# Nanobody binding to a GGDEF domain-containing protein

The target is a GGDEF domain-containing protein from Waltera sp.: MKNEKDFEGYVIVTFDLNNLKQCNDQYGHRAGDEYIINAAHIIEDNFERYGKCYRIGGDEFCCIIPKGRYFKIERVMHKIDQDVEILNHKNIIPVPVGIAYGYAVFTADDTDPEKVRERADEDMYRNKKAMKQS

The starting nanobody, numbered sequentially along its chain: EVQLAESGGGLVEPGGSLRLSCAASGRTISSVYMGWGRQAPGKQRELVATILLNGGTYYVDSVKGRFTISRDNAKNTVYLQMNSLKPEDTAVYYCNAQWTAGYGIVDQSWGQGTQVTVSS

Structure prediction before any mutation:
């Protein structure tokens, strides 16, 4: 039987690729594929030393970071933001590329890893809404 | 925040040309994604040409080779040169500015539009 407390201190990071639907709808799936490939490389290059990253949907990615890895997510996301800016200055992707994220830390009270992933998704949703103030 | 004023529309015969202009204020156009959209009667507005932050350009297939987007950063103005016009190009043409507020979340502004009519 798997002991859920063995994951205490793990970090789950979720990512979403903004504007991908617009890219596909207005410029076709070839352009959307180029978006996905470039975004995946940016995520993987910045997180590979900390944990494993997975594509979990058309526009969603997830990274799992084991306990005991020192990192500051704000620093990693700053680097990702810089890489996204470089990508946006290339003549490759016809829409603004954006990589949104949220994260959650597995606690002693967590018994279901899926609920931790859901907390990471909720954090991402809040971050998106905070950036889009009217 | 960004204000856009289009000009240059009109009535033109098939095969003719028009040059649309869009004067921008509030932001420098080199710091935003500029583009042109169009809305034909009874249809949704669609982007047809975009100029990227680095100056690169992108077009939808229906206008490739006929339309050219360009910009003059000193005048804060974007242009759409439309050649070989067809009746199906008839639409109100709108200037568009898009910029990100982080995570690629897009803020945008549209102009008031300028009518282009291609008819014999």
């Amino acid at each position: 039987m798997k002991n859920e407390k063995d994951f205490e201190g793990y970090v789950i990071v979720t990512f979403d690729l903004n504007n991908l639907k617009q890219c596909n709808d207005q410029y076709g799936h070839r352009a959307g594929d180029e978006y996905i490939i470039n975004a995946a490389h940016i995520i993987e290059d910045n997180f590979e030393r900390y944990g494993k990253c997975y594509r979990i949907g058309g526009d969603e990615f997830c990274c799992i970071i084991p306990k005991g890895r020192y990192f500051k997510i704000e620093r990693v996301m700053h680097k990702i933001d810089q890489d996204v800016e470089i990508l946006n200055h290339k003549n490759i992707i016809p829409v603004p590329v954006g990589i949104a994220y949220g994260y959650a830390v597995f606690t002693a009270d967590d018994t279901d890893p899926e609920k931790v992933r859901e907390r990471a998704d909720e954090d991402m949703y809040r971050n998106k809404k905070a950036m889009k103030q009217s | 925040e960004v204000q856009l004023a289009e000009s240059g529309g009109g009535l033109v015969e098939p095969g003719g040309s028009l040059r649309l202009s869009c004067a921008a204020s509030g932001r420098t156009i080199s710091s935003v994604y500029m583009g042109w959209g169009r809305q034909a009667p009874g249809k949704q507005r669609e982007l047809v040409a975009t100029i990227l932050l680095n100056g690169g350009t992108y077009y939808v297939d229906s206008v490739k080779g006929r339309f050219t987007i360009s910009r003059d950063n000193a005048k804060n103005t974007v242009y759409l040169q439309m050649n070989s016009l067809k009746p199906e190009d008839t639409a109100v043409y709108y200037c568009n500015a898009q910029w990100t507020a982080g995570y690629g979340i897009v803020d945008q502004s549209w102009g008031q539009g300028t009518q282009v009519t291609v008819s014999s």

All structures here are computed, and every statement about binding rests on those models rather than on measurement.

## CDR3 and CDR2 side chains

Round 1 tests Q98W+V106W in CDR3, and the pair is predicted to impair binding. In the parent sequence, Q98 grazes target Q22 and P96, while V106 rests against target N19. The variant cannot be placed reliably. Two indole rings may be too bulky here, though their effects cannot be separated.

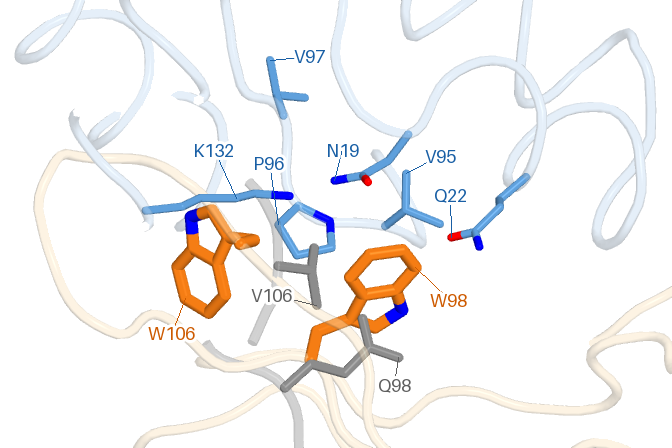
Q98W+V106W near target N19, Q22 and P96, with old side chains in gray, new ones in orange and target residues in blue, as in all close-ups. In every panel, a dashed line is a polar contact in that particular model; the discussion ignores those that don't recur across predictions.

In round 2, L53Q+Q98H is expected to give a weaker binder. CDR2 residue L53 lies against target H89, and glutamine makes that nonpolar partner polar. Histidine adds a ring beside target Q22 and P96. The modelled complex is too uncertain to show which matters.

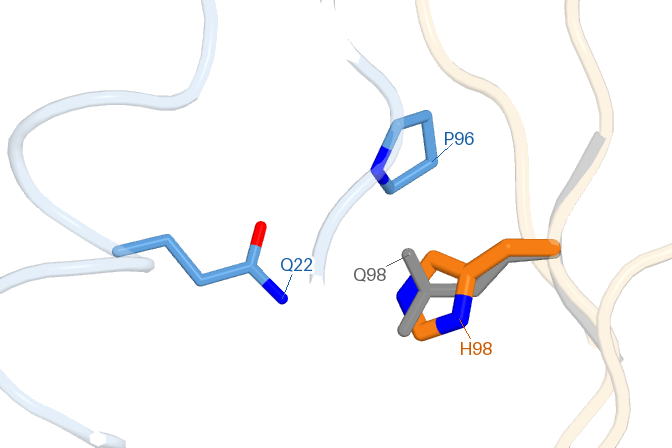
Q98H beside target Q22 and P96, with the variant laid onto the parent's pose.

Round 3 makes I105N+V106L, which is predicted to be deleterious. Binder I105 covers K128, M131 and K132 on a target helix. Asparagine is a poor match for methionine and the greasy stems of lysines, but the longer leucine near target N19 could also be responsible. No dependable arrangement emerges.

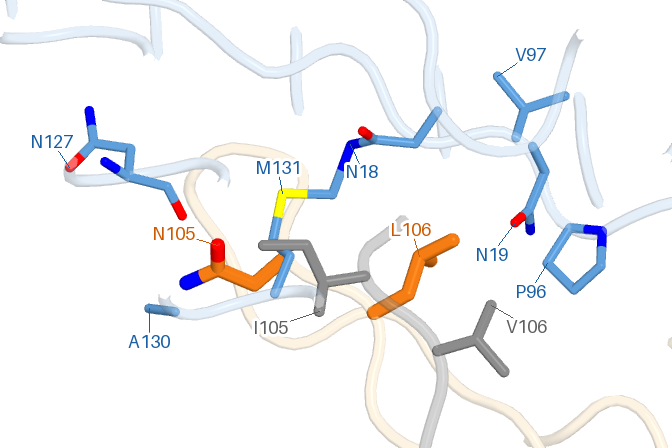
I105N+V106L near target N18, N19, P96, N127 and M131.

With T50G in round 4, predicted binding is weaker. This CDR2 threonine hydrogen-bonds to target Y27. Glycine removes the hydroxyl and loosens the backbone, and either could explain why the model finds no clear binding mode. The starting design remains the parent sequence.

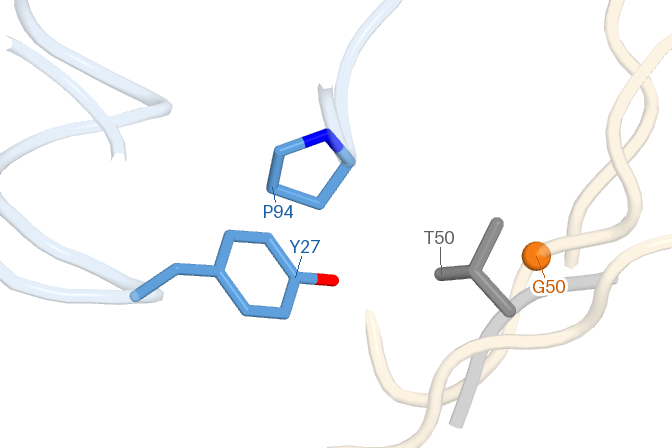
T50G beside target Y27 and P94.

## CDR3 along the target's helix and strand

Round 5 introduces D107L, which is predicted to improve binding and is carried forward. The aspartate only brushes target K132, whereas leucine settles against both M131 and K132. Nearby, binder A101 reaches target M131, and binder Y103 pairs its backbone with target Y101. In CDR2, Y58 gains a hydrogen bond to the target N91 backbone. Covering nonpolar surface seems to be worth more here than placing an acid near a lysine.

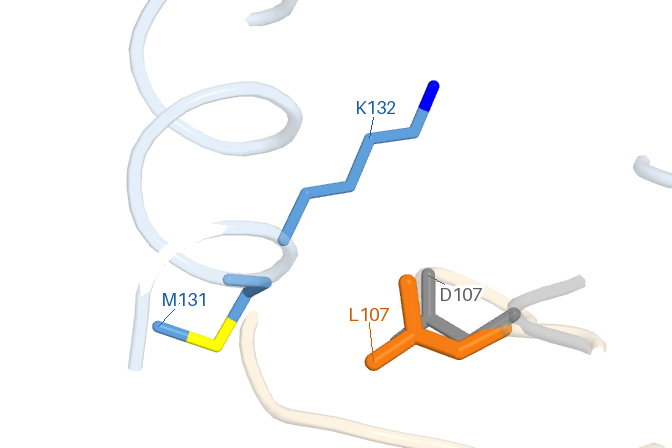
D107L beside target M131 and K132, with the old binder laid onto the new pose.

Y103T+V106S, in round 6, is predicted to be strongly deleterious. The binder's Y103 side chain lies across target Y101, N127 and M131. V106 touches target N18 and P96 and forms a backbone hydrogen bond to N18. Both replacements are smaller and offer less nonpolar surface, a plausible reason why the complex is no longer well defined.

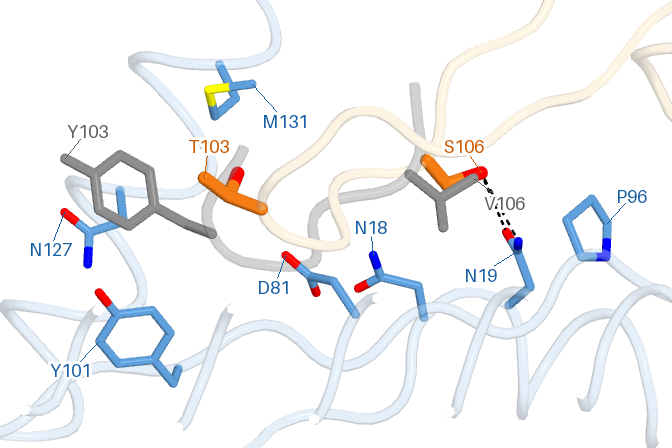
Y103T+V106S near target N18, P96, Y101, N127 and M131.

Round 7 tries G104A and is expected to yield a much weaker binder. Binder G104 makes backbone-to-backbone hydrogen bonds with I99 and A100 of a target strand. With just a methyl group added, the placement becomes unreliable. The pairing probably needs the close approach or backbone angles that glycine allows.

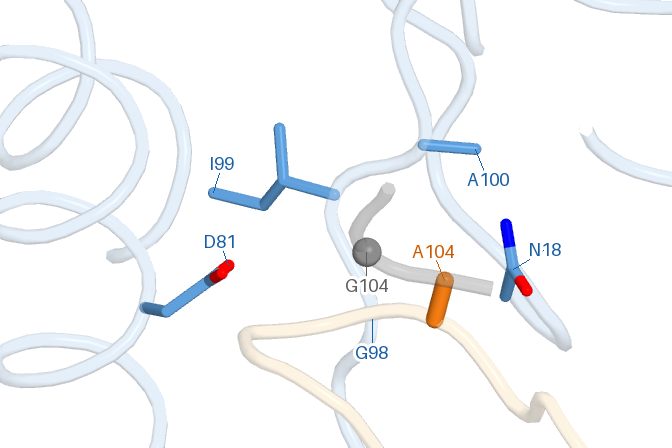
G104A near target G98, I99 and A100, with the variant laid onto the parent's pose.

In round 8, V106Y is predicted to impair binding severely. Tyrosine keeps contact with target P96 but leans on N19 instead of N18, and the backbone bond to N18 passes to binder G104. Binder Y33 and L53 gain contacts with target P94 and N88, respectively. However, the Y58 and Q98 hydrogen bonds to target N91 and N19 disappear, as does the contact of binder A101 with M131. The large ring appears to shift the whole fit.

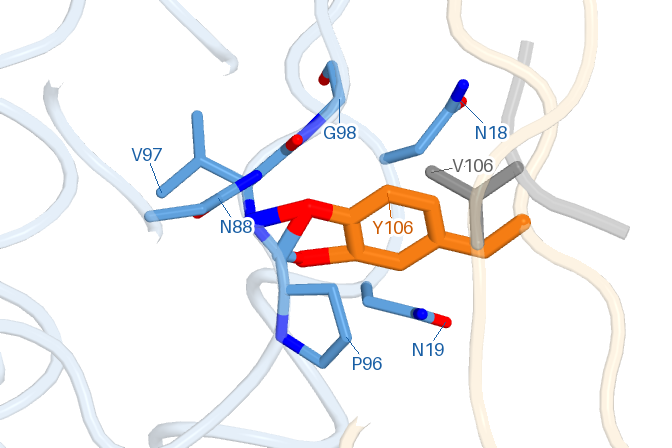
V106Y among target N18, N19 and P96.

## CDR2 at the N91 loop and CDR3 at the strand

Round 9 combines N54G+Y58F in CDR2. Predicted binding is stronger, and this becomes the parent sequence. Glycine gives up the asparagine's hydrogen bonds to target H89 and N91, while the backbone of binder G56 gains one to N91. Phenylalanine loses the tyrosine's bond to the N91 backbone but extends its contacts from target Y27, I93 and P94 to N91 and I92. Framework L47 leaves target Q26. A more pliable turn and a nonpolar ring may both suit this loop, but neither change is tested alone.

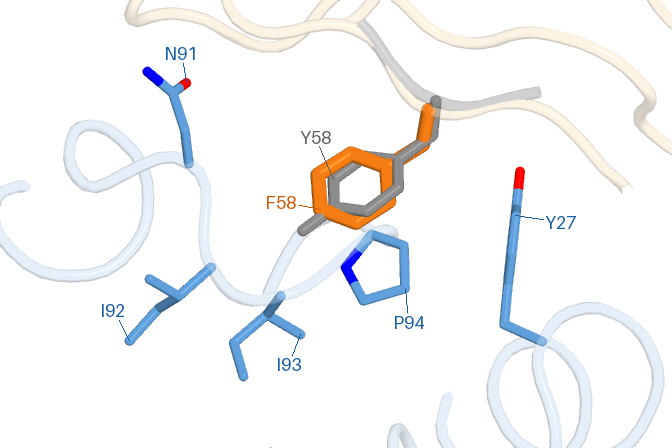
Y58F among target Y27, N91, I92, I93 and P94.

G104L, in round 10, is predicted to weaken binding sharply. The glycine's backbone bonds to target N18, I99 and A100, and with leucine the model cannot settle on a complex. As with alanine, there seems to be no room for a side chain.

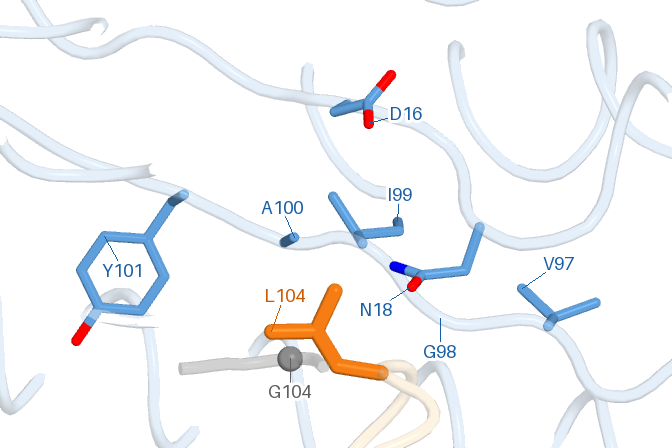
G104L near target N18, I99 and A100, with the variant laid onto the parent's pose.

Round 11 makes L52W in CDR2, which is predicted to be beneficial and is kept. Leucine touches target N91, and tryptophan reaches P94 as well. In CDR1, Y33 trades its hydrogen bond to target N88 for bonds to the I93 and V95 backbone, and also meets P94. Binder F58 loses contact with N91 and I92. The gain may come from the ring itself or from this reseating of the loop.

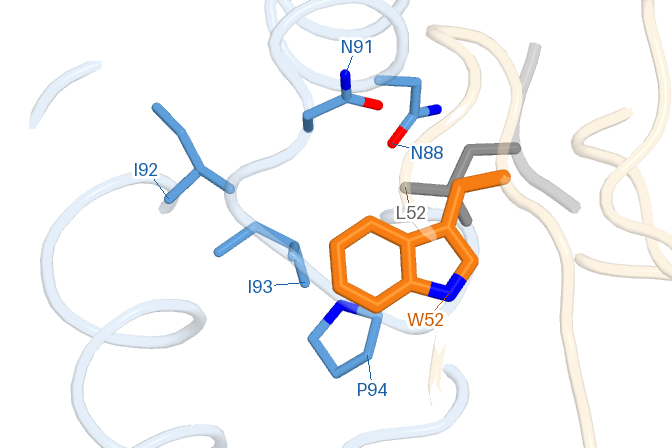
L52W beside target N88, N91 and P94.

## CDR3 around M131, with CDR1 and CDR2 at the loop

In round 12, G102F is predicted to be neutral, so the parent sequence stays. Binder G102 is only just within reach of target M131, and phenylalanine makes fuller contact. That this brings no clear gain suggests a tolerant position at the rim of the interface.

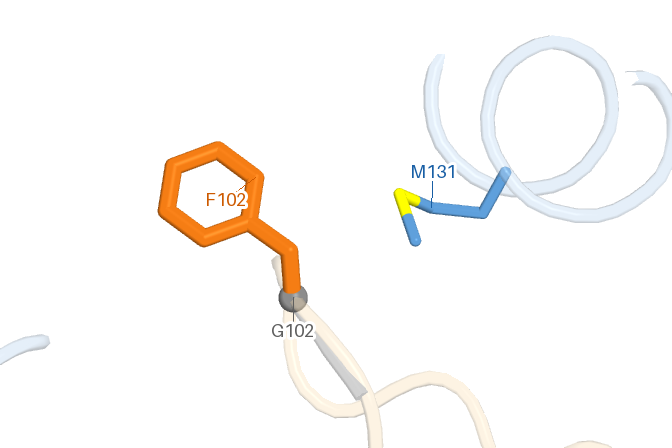
G102F beside target M131.

Y103M, in round 13, leaves predicted binding about the same and is not kept. Methionine holds on to target Y101 and N127 but no longer reaches M131. A long nonpolar side chain can apparently stand in for the aromatic ring.

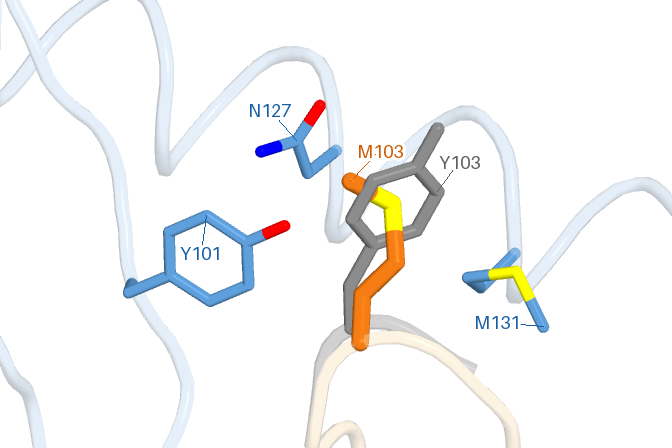
Y103M near target Y101, N127 and M131.

Round 14 pairs Y33I+G102I, and the result is expected to be a far weaker binder. Binder Y33 lies against target N88, P94, V95 and P96 and hydrogen-bonds to the backbone of N88, I93 and V95. Isoleucine has neither its reach nor its hydroxyl, and no trustworthy complex results. Since position 102 accepts phenylalanine, losing Y33 is the likelier cause, although a branched residue at 102 could also hurt.

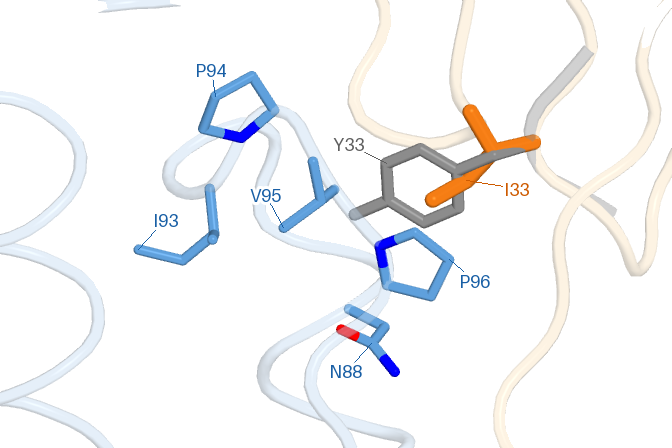
Y33I near target N88, I93, P94, V95 and P96, with the variant laid onto the parent's pose.

For W52P+G102R in round 15, the predicted effect is neutral, and the parent sequence is retained. Proline keeps contact with target N91 but not P94, while arginine lies along target M131. New hydrogen bonds join binder Y33 to N88, the L47 backbone to Q26, and T50 to the P94 backbone. These may offset the missing indole.

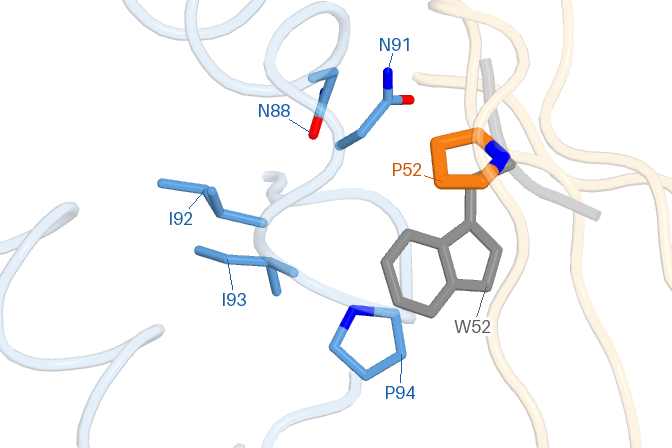
W52P near target N88, N91 and P94.

Round 16 tests W52A+T100V, which is predicted to improve binding and is adopted. Alanine only skims target N88 and N91. In CDR3, valine loses the threonine's hydrogen bond to the target V97 backbone and makes little contact. Binder Y33 regains its bond to target N88 while losing that to V95, and L47 now meets Q22 and hydrogen-bonds to Q26 through its backbone. The changed residues' own contacts do not explain the gain, which may reflect better seating of the surrounding residues.

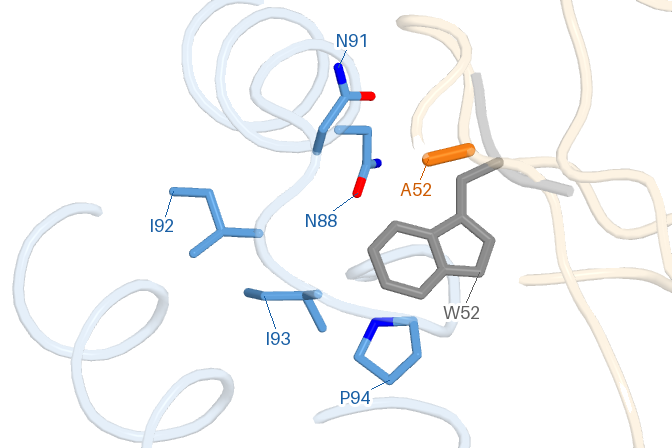
W52A near target N88, N91 and P94.

## The whole interface

The best design carries L52A+N54G+Y58F+T100V+D107L relative to the start: EVQLAESGGGLVEPGGSLRLSCAASGRTISSVYMGWGRQAPGKQRELVATIALGGGTFYVDSVKGRFTISRDNAKNTVYLQMNSLKPEDTAVYYCNAQWVAGYGIVLQSWGQGTQVTVSS

Its interface is modelled with confidence, and its predicted binding is far stronger than that of the starting design.

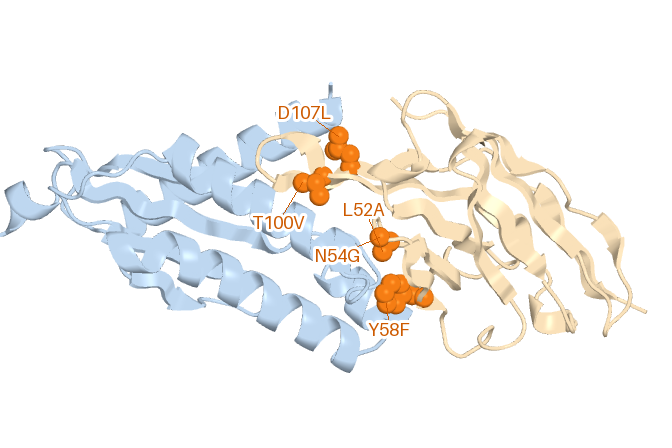
The final complex, with the target in pale blue, the binder in pale orange and side chains that differ from the start as orange spheres.

Along the target's strand and helix, the predictions favor a CDR3 with glycine at 104, whose backbone pairs with target I99. They favor sizeable nonpolar residues around it: tyrosine or methionine at 103, isoleucine at 105 and leucine at 107, together covering target Y101, N127, K128, M131 and K132. Valine at 106 and glutamine at 98, facing target N18 and N19, are best retained, though Q98 is never changed alone.

At the target's N88–P96 stretch and Y27, the models favor tyrosine at binder position 33, threonine at 50 and phenylalanine at 58, with a glycine-rich CDR2 turn whose backbone bonds to N91. Positions 52 and 102 appear to accept quite different side chains.

The clearest things to avoid, by these predictions, are a side chain at 104, a bulky ring at 106 and glycine at 50. Paired changes also caution against losing Y33 or placing small polar residues at 103 and 105.